Binder design against a DUF3016 domain-containing protein from Massilia

Target sequence: MKEMVSKAAFAVALALGAATASAEVTVNYVNMEQFADLPSGDWERKDVLNKLADYIKKLGEDLPAGTDLTVNIYNVDLAGREYPGQRASGDMRVLEGKSDWPLIELQYALSSKGQVFDSGTAQISDVGYMNRKVKMSMEMDNLRYEKRMLQDWFKKTILTKKPG

Starting minibinder: NDDDLDELIDIVLANGGSPEAVFLAILLLYQEYSEEYIEKNASADSSEDDKDERKRLRREAFQKFMPSVEKKVKKKLAERQQ

Predicted structure:
Amino acid sequence: MKEMVSKAAFAVALALGAATASAEVTVNYVNMEQFADLPSGDWERKDVLNKLADYIKKLGEDLPAGTDLTVNIYNVDLAGREYPGQRASGDMRVLEGKSDWPLIELQYALSSKGQVFDSGTAQISDVGYMNRKVKMSMEMDNLRYEKRMLQDWFKKTILTKKPG
Amino acid sequence: NDDDLDELIDIVLANGGSPEAVFLAILLLYQEYSEEYIEKNASADSSEDDKDERKRLRREAFQKFMPSVEKKVKKKLAERQQ
Repeated sequence: MKEMVSKAAFAVALALGAATASAEVTVNYVNMEQFADLPSGDWERKDVLNKLADYIKKLGEDLPAGTDLTVNIYNVDLAGREYPGQRASGDMRVLEGKSDWPLIELQYALSSKGQVFDSGTAQISDVGYMNRKVKMSMEMDNLRYEKRMLQDWFKKTILTKKPG
Repeated sequence: NDDDLDELIDIVLANGGSPEAVFLAILLLYQEYSEEYIEKNASADSSEDDKDERKRLRREAFQKFMPSVEKKVKKKLAERQQ
């Protein structure tokens, strides 16, 4: 146990020591093979993860100038359940609204001029995700519930923080 | 375990890591903790068949581990910056 803590701390320190200064928002996935609910197809899984990361970077456009955000996502549990299907692209995802709400676990750090001024972890979920009316014709995004959940969290938790 | 947190923080900082890196190391510990928590608390009848039970147990593991550890780490980092 203590040796594993030491090895993990050392490996992470080395991985983060070579920071790039070009991006204001960085999104990393940590051990994504352990995420609770992602599409079973390789392409679909990568597509979902890329789209979520891109959306967080888009939300970051609202950050104050000179503010950097790092988000480390260590669990993704998509809304709905995946069922075996006869479709050429693999299994079918069904939204039932019962024990299938979306959940994302992440760690974040906000920094200004290289100094972290806020950081934390979050288990973001929307238990009643189907109770809020979102018309399908207005948004044809299959990640709309996950994106809504991320947007709400970002506005409440990230955009309310200020450098000391 | 408070002593383990101090050791983790000291190792990360001694090797040139930032407070950011400390939280990433905490994530790795949490993932190990959560896997152990799920394995210990899953019913033998439901562990292989019950995706919902595993989701619930992972959510419980988060609540038992992360809020308290995060709070302690933030306090310890603040103390070292003074």

All structures here were computed, and every effect on binding was inferred from those models rather than measured.

1. The binder replacements K55→A and F62→V, both in helix 3, appeared detrimental to predicted binding. Neither this mutant nor the starting design could be placed reliably on the target, so contacts offered no explanation. The starting design remained the incumbent.

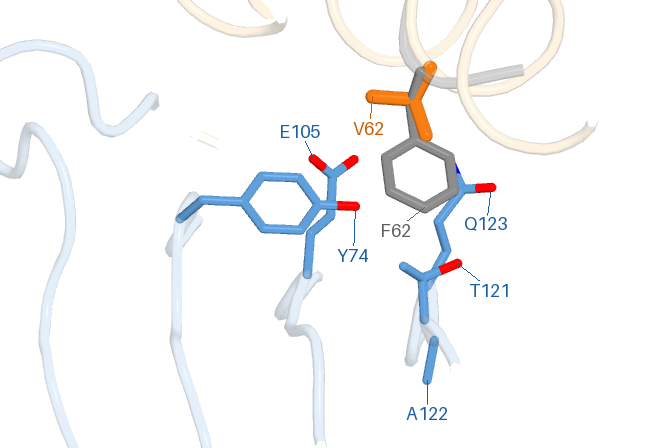
F62→V with target Y74, E105, T121, A122 and Q123; in the close-ups, the old side chain is gray, the new one orange and the target's residues blue. The close-ups each come from a single predicted structure, whose polar contacts are dashed; the discussion ignores those that don't recur across predictions.

2. With R58→H and E70→K, also in helix 3, the binder's modelled grip on the target loosened. One replacement removed a dependable positive charge and the other reversed a negative one, but the docking remained too uncertain to interpret either. Both were dropped.

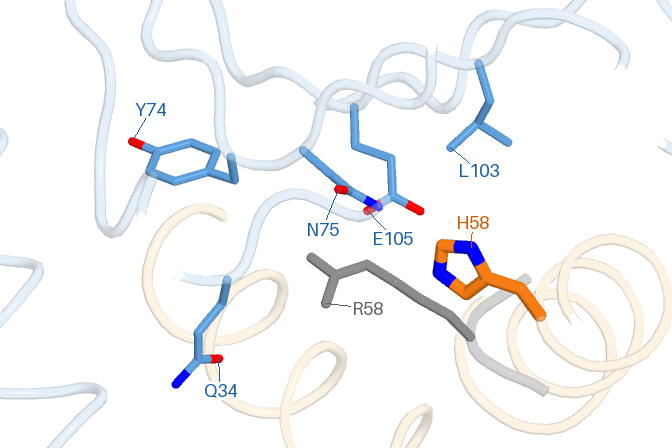
R58→H with target Q34, Y74, N75, L103 and E105.

3. The mutant combining L28→Q in helix 2 with E70→H in helix 3 was predicted to engage the target more strongly than the incumbent did. A credible binding mode now emerged. Binder Q28 hydrogen-bonded to target N31, which a leucine side chain cannot do, and binder H70 lay against the target's strand at S119, G120 and T121. Glycine leaves a flat patch that plausibly suits an imidazole ring, although the gain could not be assigned to either replacement alone. This mutant became the incumbent.

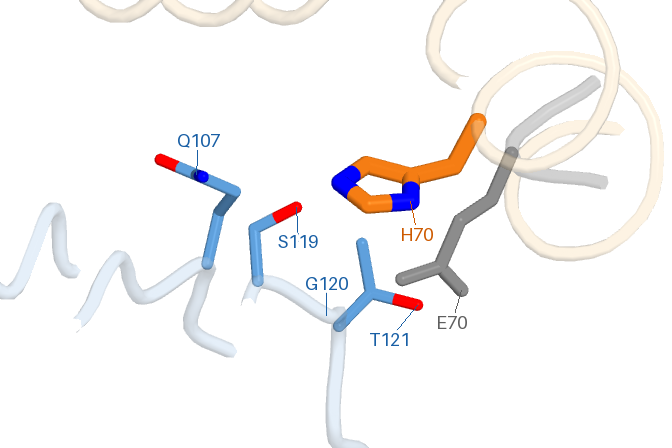
E70→H with target Q107, S119, G120 and T121.

4. Following E35→I in helix 2, the target was expected to be bound about as well as by the incumbent. The glutamate had made no consistent contact, and the isoleucine only grazed target Q34, probably burying too little surface to matter. Elsewhere, binder K55 formed a salt bridge with target D37 and touched D77, and binder R59 hydrogen-bonded to the backbone of target W101. These brought no net advantage, and E35 stayed.

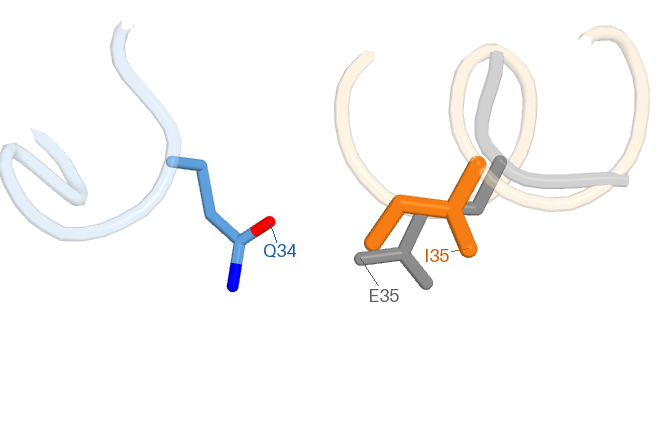
E35→I with target Q34.

5. Together, A21→F and L27→V in helix 2 appeared inconsequential for predicted binding. The phenylalanine reached V12 and L16 on the target's helix, where the alanine had made no lasting contact. The valine kept the leucine's contact with target Y74 and added V30, while binder Q28 and L29 settled against target A8, with L29 also meeting M4. The contacts did not explain why the added packing went unrewarded, and opposing effects could not be excluded. Neither replacement was kept.

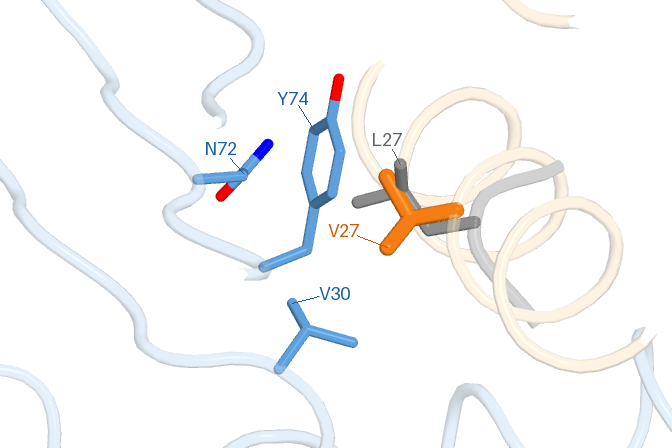
L27→V with target V30, N72 and Y74.

6. With I26→S in helix 2, the computed grip tightened. The isoleucine had no stable partner on the target, and the serine merely brushed target Q107. The larger differences lay in binder helix 1, where D4 met target M1 and V5 and E7 also met V5, while binder R58 lost its salt bridge to target E105. The smaller side chain may have let the helices settle differently, making the benefit indirect. S26 was carried forward.

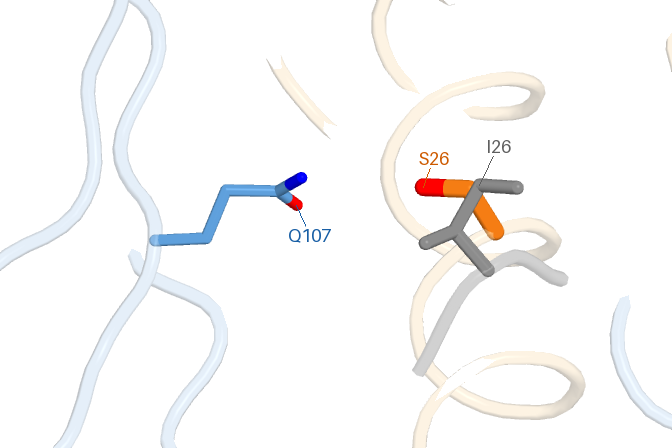
I26→S with target Q107.

7. The H70→L mutant engaged the target less strongly in the model than the incumbent did. In helix 3, the histidine had rested across target Q107, S119, G120 and T121, hydrogen-bonding to Q107, S119 and the G120 backbone. Leucine retained only the contact with G120, and the binder shifted. Binder K51 found salt bridges to target D37 and D77, but helix 1 lost contacts with target V5 and A9, and binder E20 lost its hydrogen bond to target S111. This polar patch evidently needed more than hydrophobic bulk, and H70 stayed.

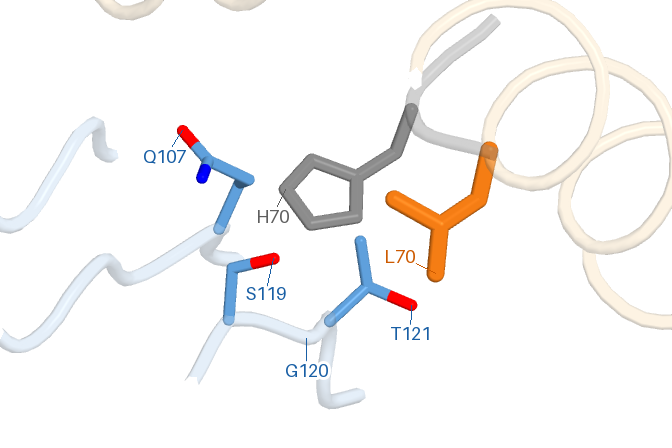
H70→L with target Q107, S119, G120 and T121.

8. After Y30→F in helix 2 and H70→E in helix 3, the target was predicted to be bound worse than by the incumbent. The tyrosine had leaned on target Y74, whereas the phenylalanine only skimmed Y74 and E105. The glutamate hydrogen-bonded to the side chain and backbone of target T121 but gave up the histidine's broad footprint. The binder moved again, regaining the salt bridge from its R58 to target E105 but losing contacts with target V5, L16 and S111. Removing the histidine was a plausible cause, given the leucine result, though F30 may have contributed. Both replacements were discarded.

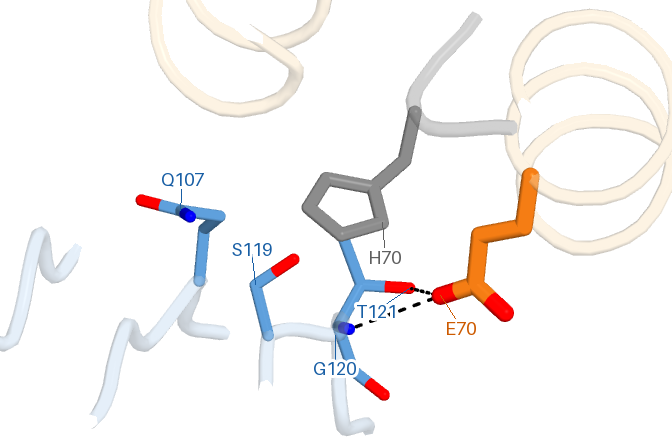
H70→E with target Q107, S119, G120 and T121.

9. The pair A25→S, in helix 2, and A44→S, in a loop, appeared beneficial to modelled binding. The contacts did not account for this. Binder A25 had touched target V12, yet neither serine held a regular contact in this model. Binder R59 came to rest on target W101, but binder I11 left target A9, and the hydrogen bonds from binder E20 and H70 to target S111 and Q107, respectively, disappeared. Both serines entered the incumbent, with their separate contributions unknown.

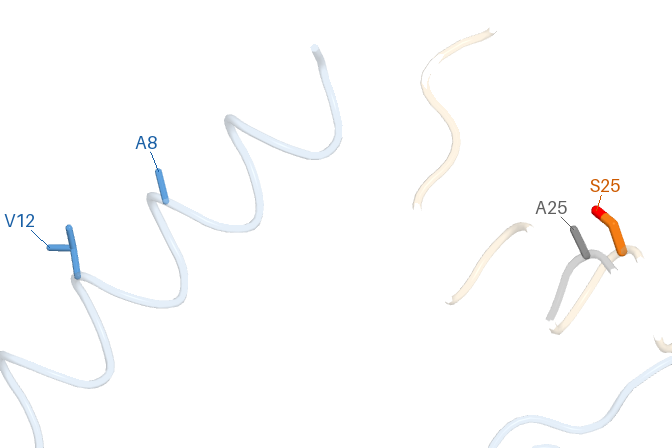
A25→S with target A8 and V12.

10. With L27→G, the predicted grip loosened sharply. The leucine had reached from helix 2 across V30, N72, Y74 and Q107 on the target's sheet, and without it the binder had no dependable placement. Glycine would both empty that space and weaken the helix. Since valine had been tolerated alongside F21, the likely requirement was a hydrophobic side chain, not necessarily leucine itself. L27 was retained.

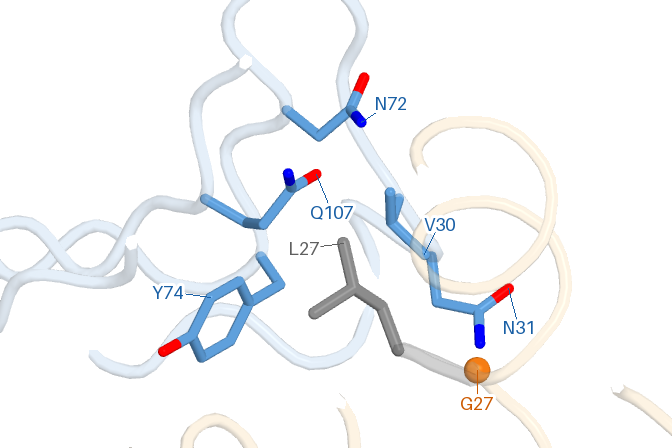
L27→G, laid onto the earlier design's pose, with target V30, N31, N72, Y74 and Q107.

11. The M66→R mutant was computed to engage the target far less strongly than the incumbent did. The methionine in helix 3 had fitted against target Y74 and T121, whereas the arginine mutant had no well-defined binding mode. A longer, charged side chain was probably hard to accommodate against that ring and threonine, with no acidic partner among the methionine's contacts. M66 stayed.

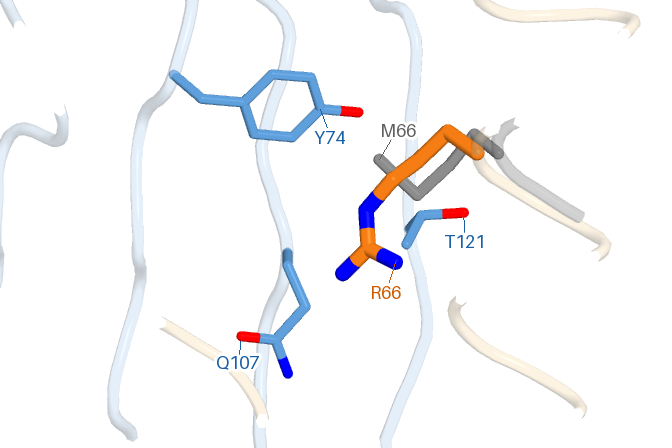
M66→R, laid onto the earlier design's pose, with target Y74, Q107 and T121.

12. Following L27→M and M66→Q, the target was expected to be bound worse than by the incumbent. Methionine at binder position 27 still met target Y74 and Q107 but lost V30 and N72, suggesting that an unbranched chain covered the site less well. Glutamine kept both of M66's partners, target Y74 and T121, though with a more polar surface. Binder K55 also came near target R81, a potentially repulsive pairing. The cost could not be divided between the replacements, and neither was kept.

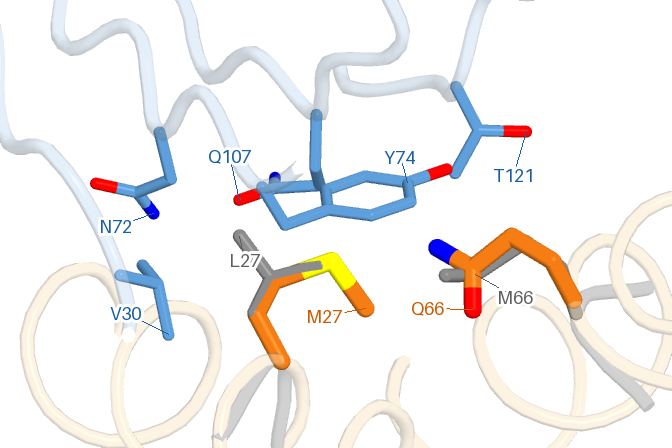
L27→M and M66→Q, with the old binder laid onto the new pose, and target V30, N72, Y74, Q107 and T121.

13. L24→H in helix 2 appeared severely detrimental to predicted binding. The leucine had sat against target N72; the histidine met target V30 instead, and binder R59 lost contact with target W101. These modest changes did not fully explain so large a drop, but a rigid, polar ring may have fitted poorly where an aliphatic side chain had been. L24 remained.

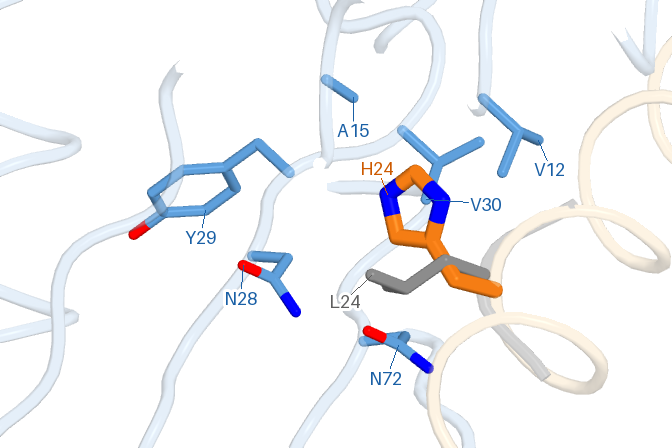
L24→H, with the old binder laid onto the new pose, and target V12, A15, N28, Y29, V30 and N72.

14. With Y30→N in helix 2, the modelled grip tightened. The asparagine preserved the tyrosine's contact with target Y74, and its backbone now hydrogen-bonded to that residue. Neighbouring binder Q31 exchanged its hydrogen bonds to target V30 and N31 for bonds to Y74 through both backbone and side chain, while binder L24 gained contact with target N28. Removing the bulky ring probably let the helix approach Y74 more closely. This mutant became the incumbent.

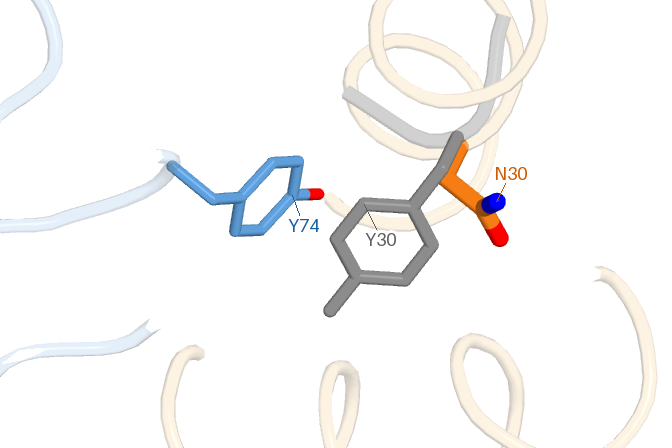
Y30→N, with the old binder laid onto the new pose, and target Y74.

15. The D3→E mutant was predicted to engage the target about as strongly as the incumbent did. Neither acid, near the start of helix 1, made a persistent contact, and the charge was unchanged. Binder R58 lost its contact with target Q34 at no evident cost. D3 stayed.

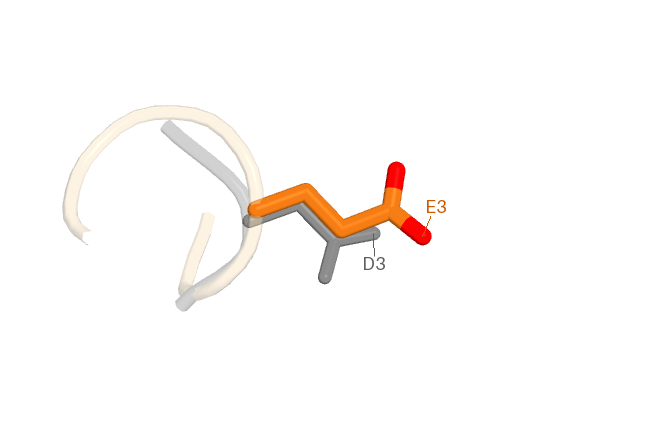
D3→E, with no target residue close enough to be drawn.

16. After D3→E together with L24→P, the target was expected to be bound far worse than by the incumbent. Binder E3 again made no lasting contact and had been neutral alone, which implicated the proline. Binder L24 had bridged the target's helix, at V12 and L16, and its sheet, at N28 and N72; proline only grazed target N72 and Y74. Binder F23 also lost target A109, and binder L27 lost target V30 and N72. Proline lacks the backbone NH that a helix needs and probably distorted helix 2 as well as removing the leucine's packing. The mutant was set aside.

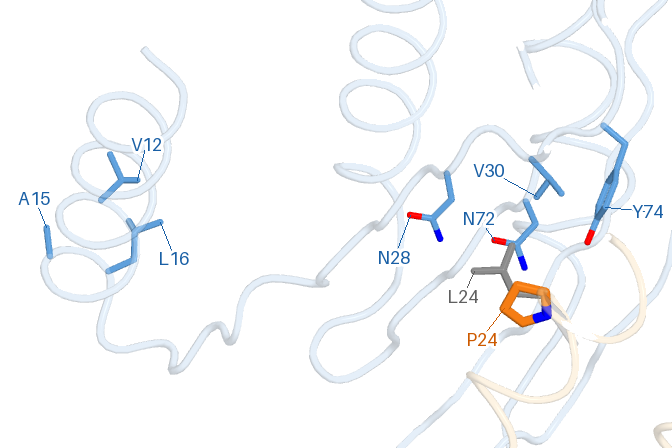
L24→P with target V12, A15, L16, N28, V30, N72 and Y74.

17. The combination of S34→R in helix 2 and K74→V in helix 3 appeared strongly detrimental to computed binding. The serine had only brushed target Y74, whereas the arginine lay against it and formed a salt bridge with target E105. However, binder N30 lost its hydrogen bond and packing with Y74, perhaps displaced by the arginine. Meanwhile, binder K74 had hydrogen-bonded to the backbone of target S119, which the valine scarcely reached. Either replacement could have caused the decline, and both were dropped.

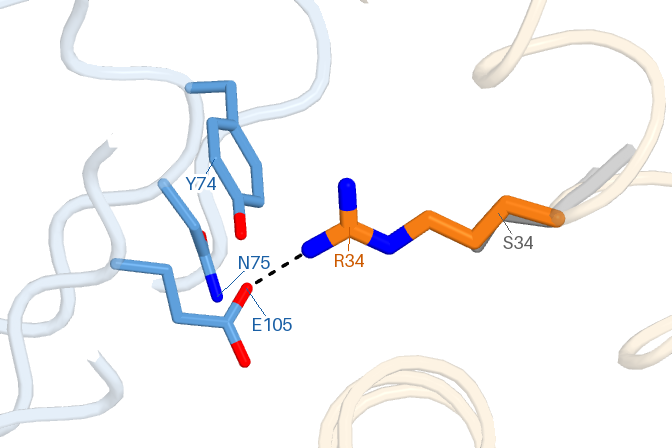
S34→R with target Y74, N75 and E105.

The best design overall was mutant 14, carrying A25→S, I26→S, L28→Q, Y30→N, A44→S and E70→H. It was predicted to bind far better than the starting design, with a confidently modelled interface.

Final sequence: NDDDLDELIDIVLANGGSPEAVFLSSLQLNQEYSEEYIEKNASSDSSEDDKDERKRLRREAFQKFMPSVHKKVKKKLAERQQ

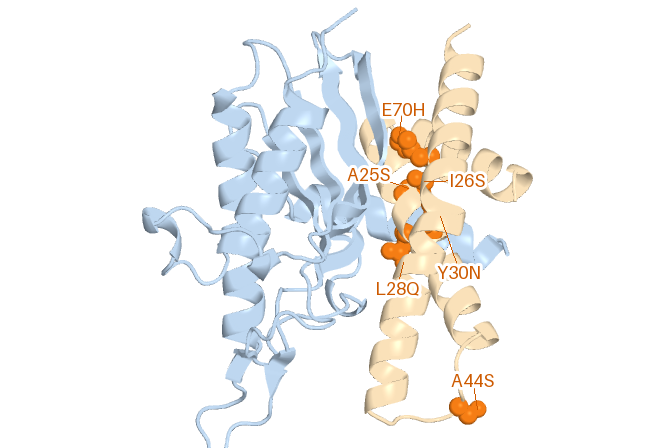
The whole final complex, with the target pale blue, the binder pale orange and the side chains that differ from the start as orange spheres.

The predictions favored a binder that covers the target's sheet around Y74 with hydrophobic side chains and borders them with hydrogen bonds. On the binder, that meant leucine at 24, wedged between the target's helix and sheet, a branched aliphatic residue at 27, and methionine at 66 against target Y74 and T121. Histidine was preferred at binder position 70, where it could both lie flat and hydrogen-bond along target S119 to T121. Smaller polar residues were favored at binder positions 26 and 30, the latter joining Q31 in bonding to target Y74.

Other contacts in the final model were not tested in isolation. Binder helix 1 lay along target V5 and A9, and binder F23 and F62 covered more of the sheet. Binder Q28 bonded to target N31, and binder S25, in this model, to the backbone of target A8. Binder K55 and R59 paired with target D77, and binder D52 with target R81.

The models argued against histidine or proline at binder position 24, glycine at 27, arginine at 66 and leucine at 70. They also discouraged adding a salt bridge at the expense of the hydrogen bonds to target Y74 and S119.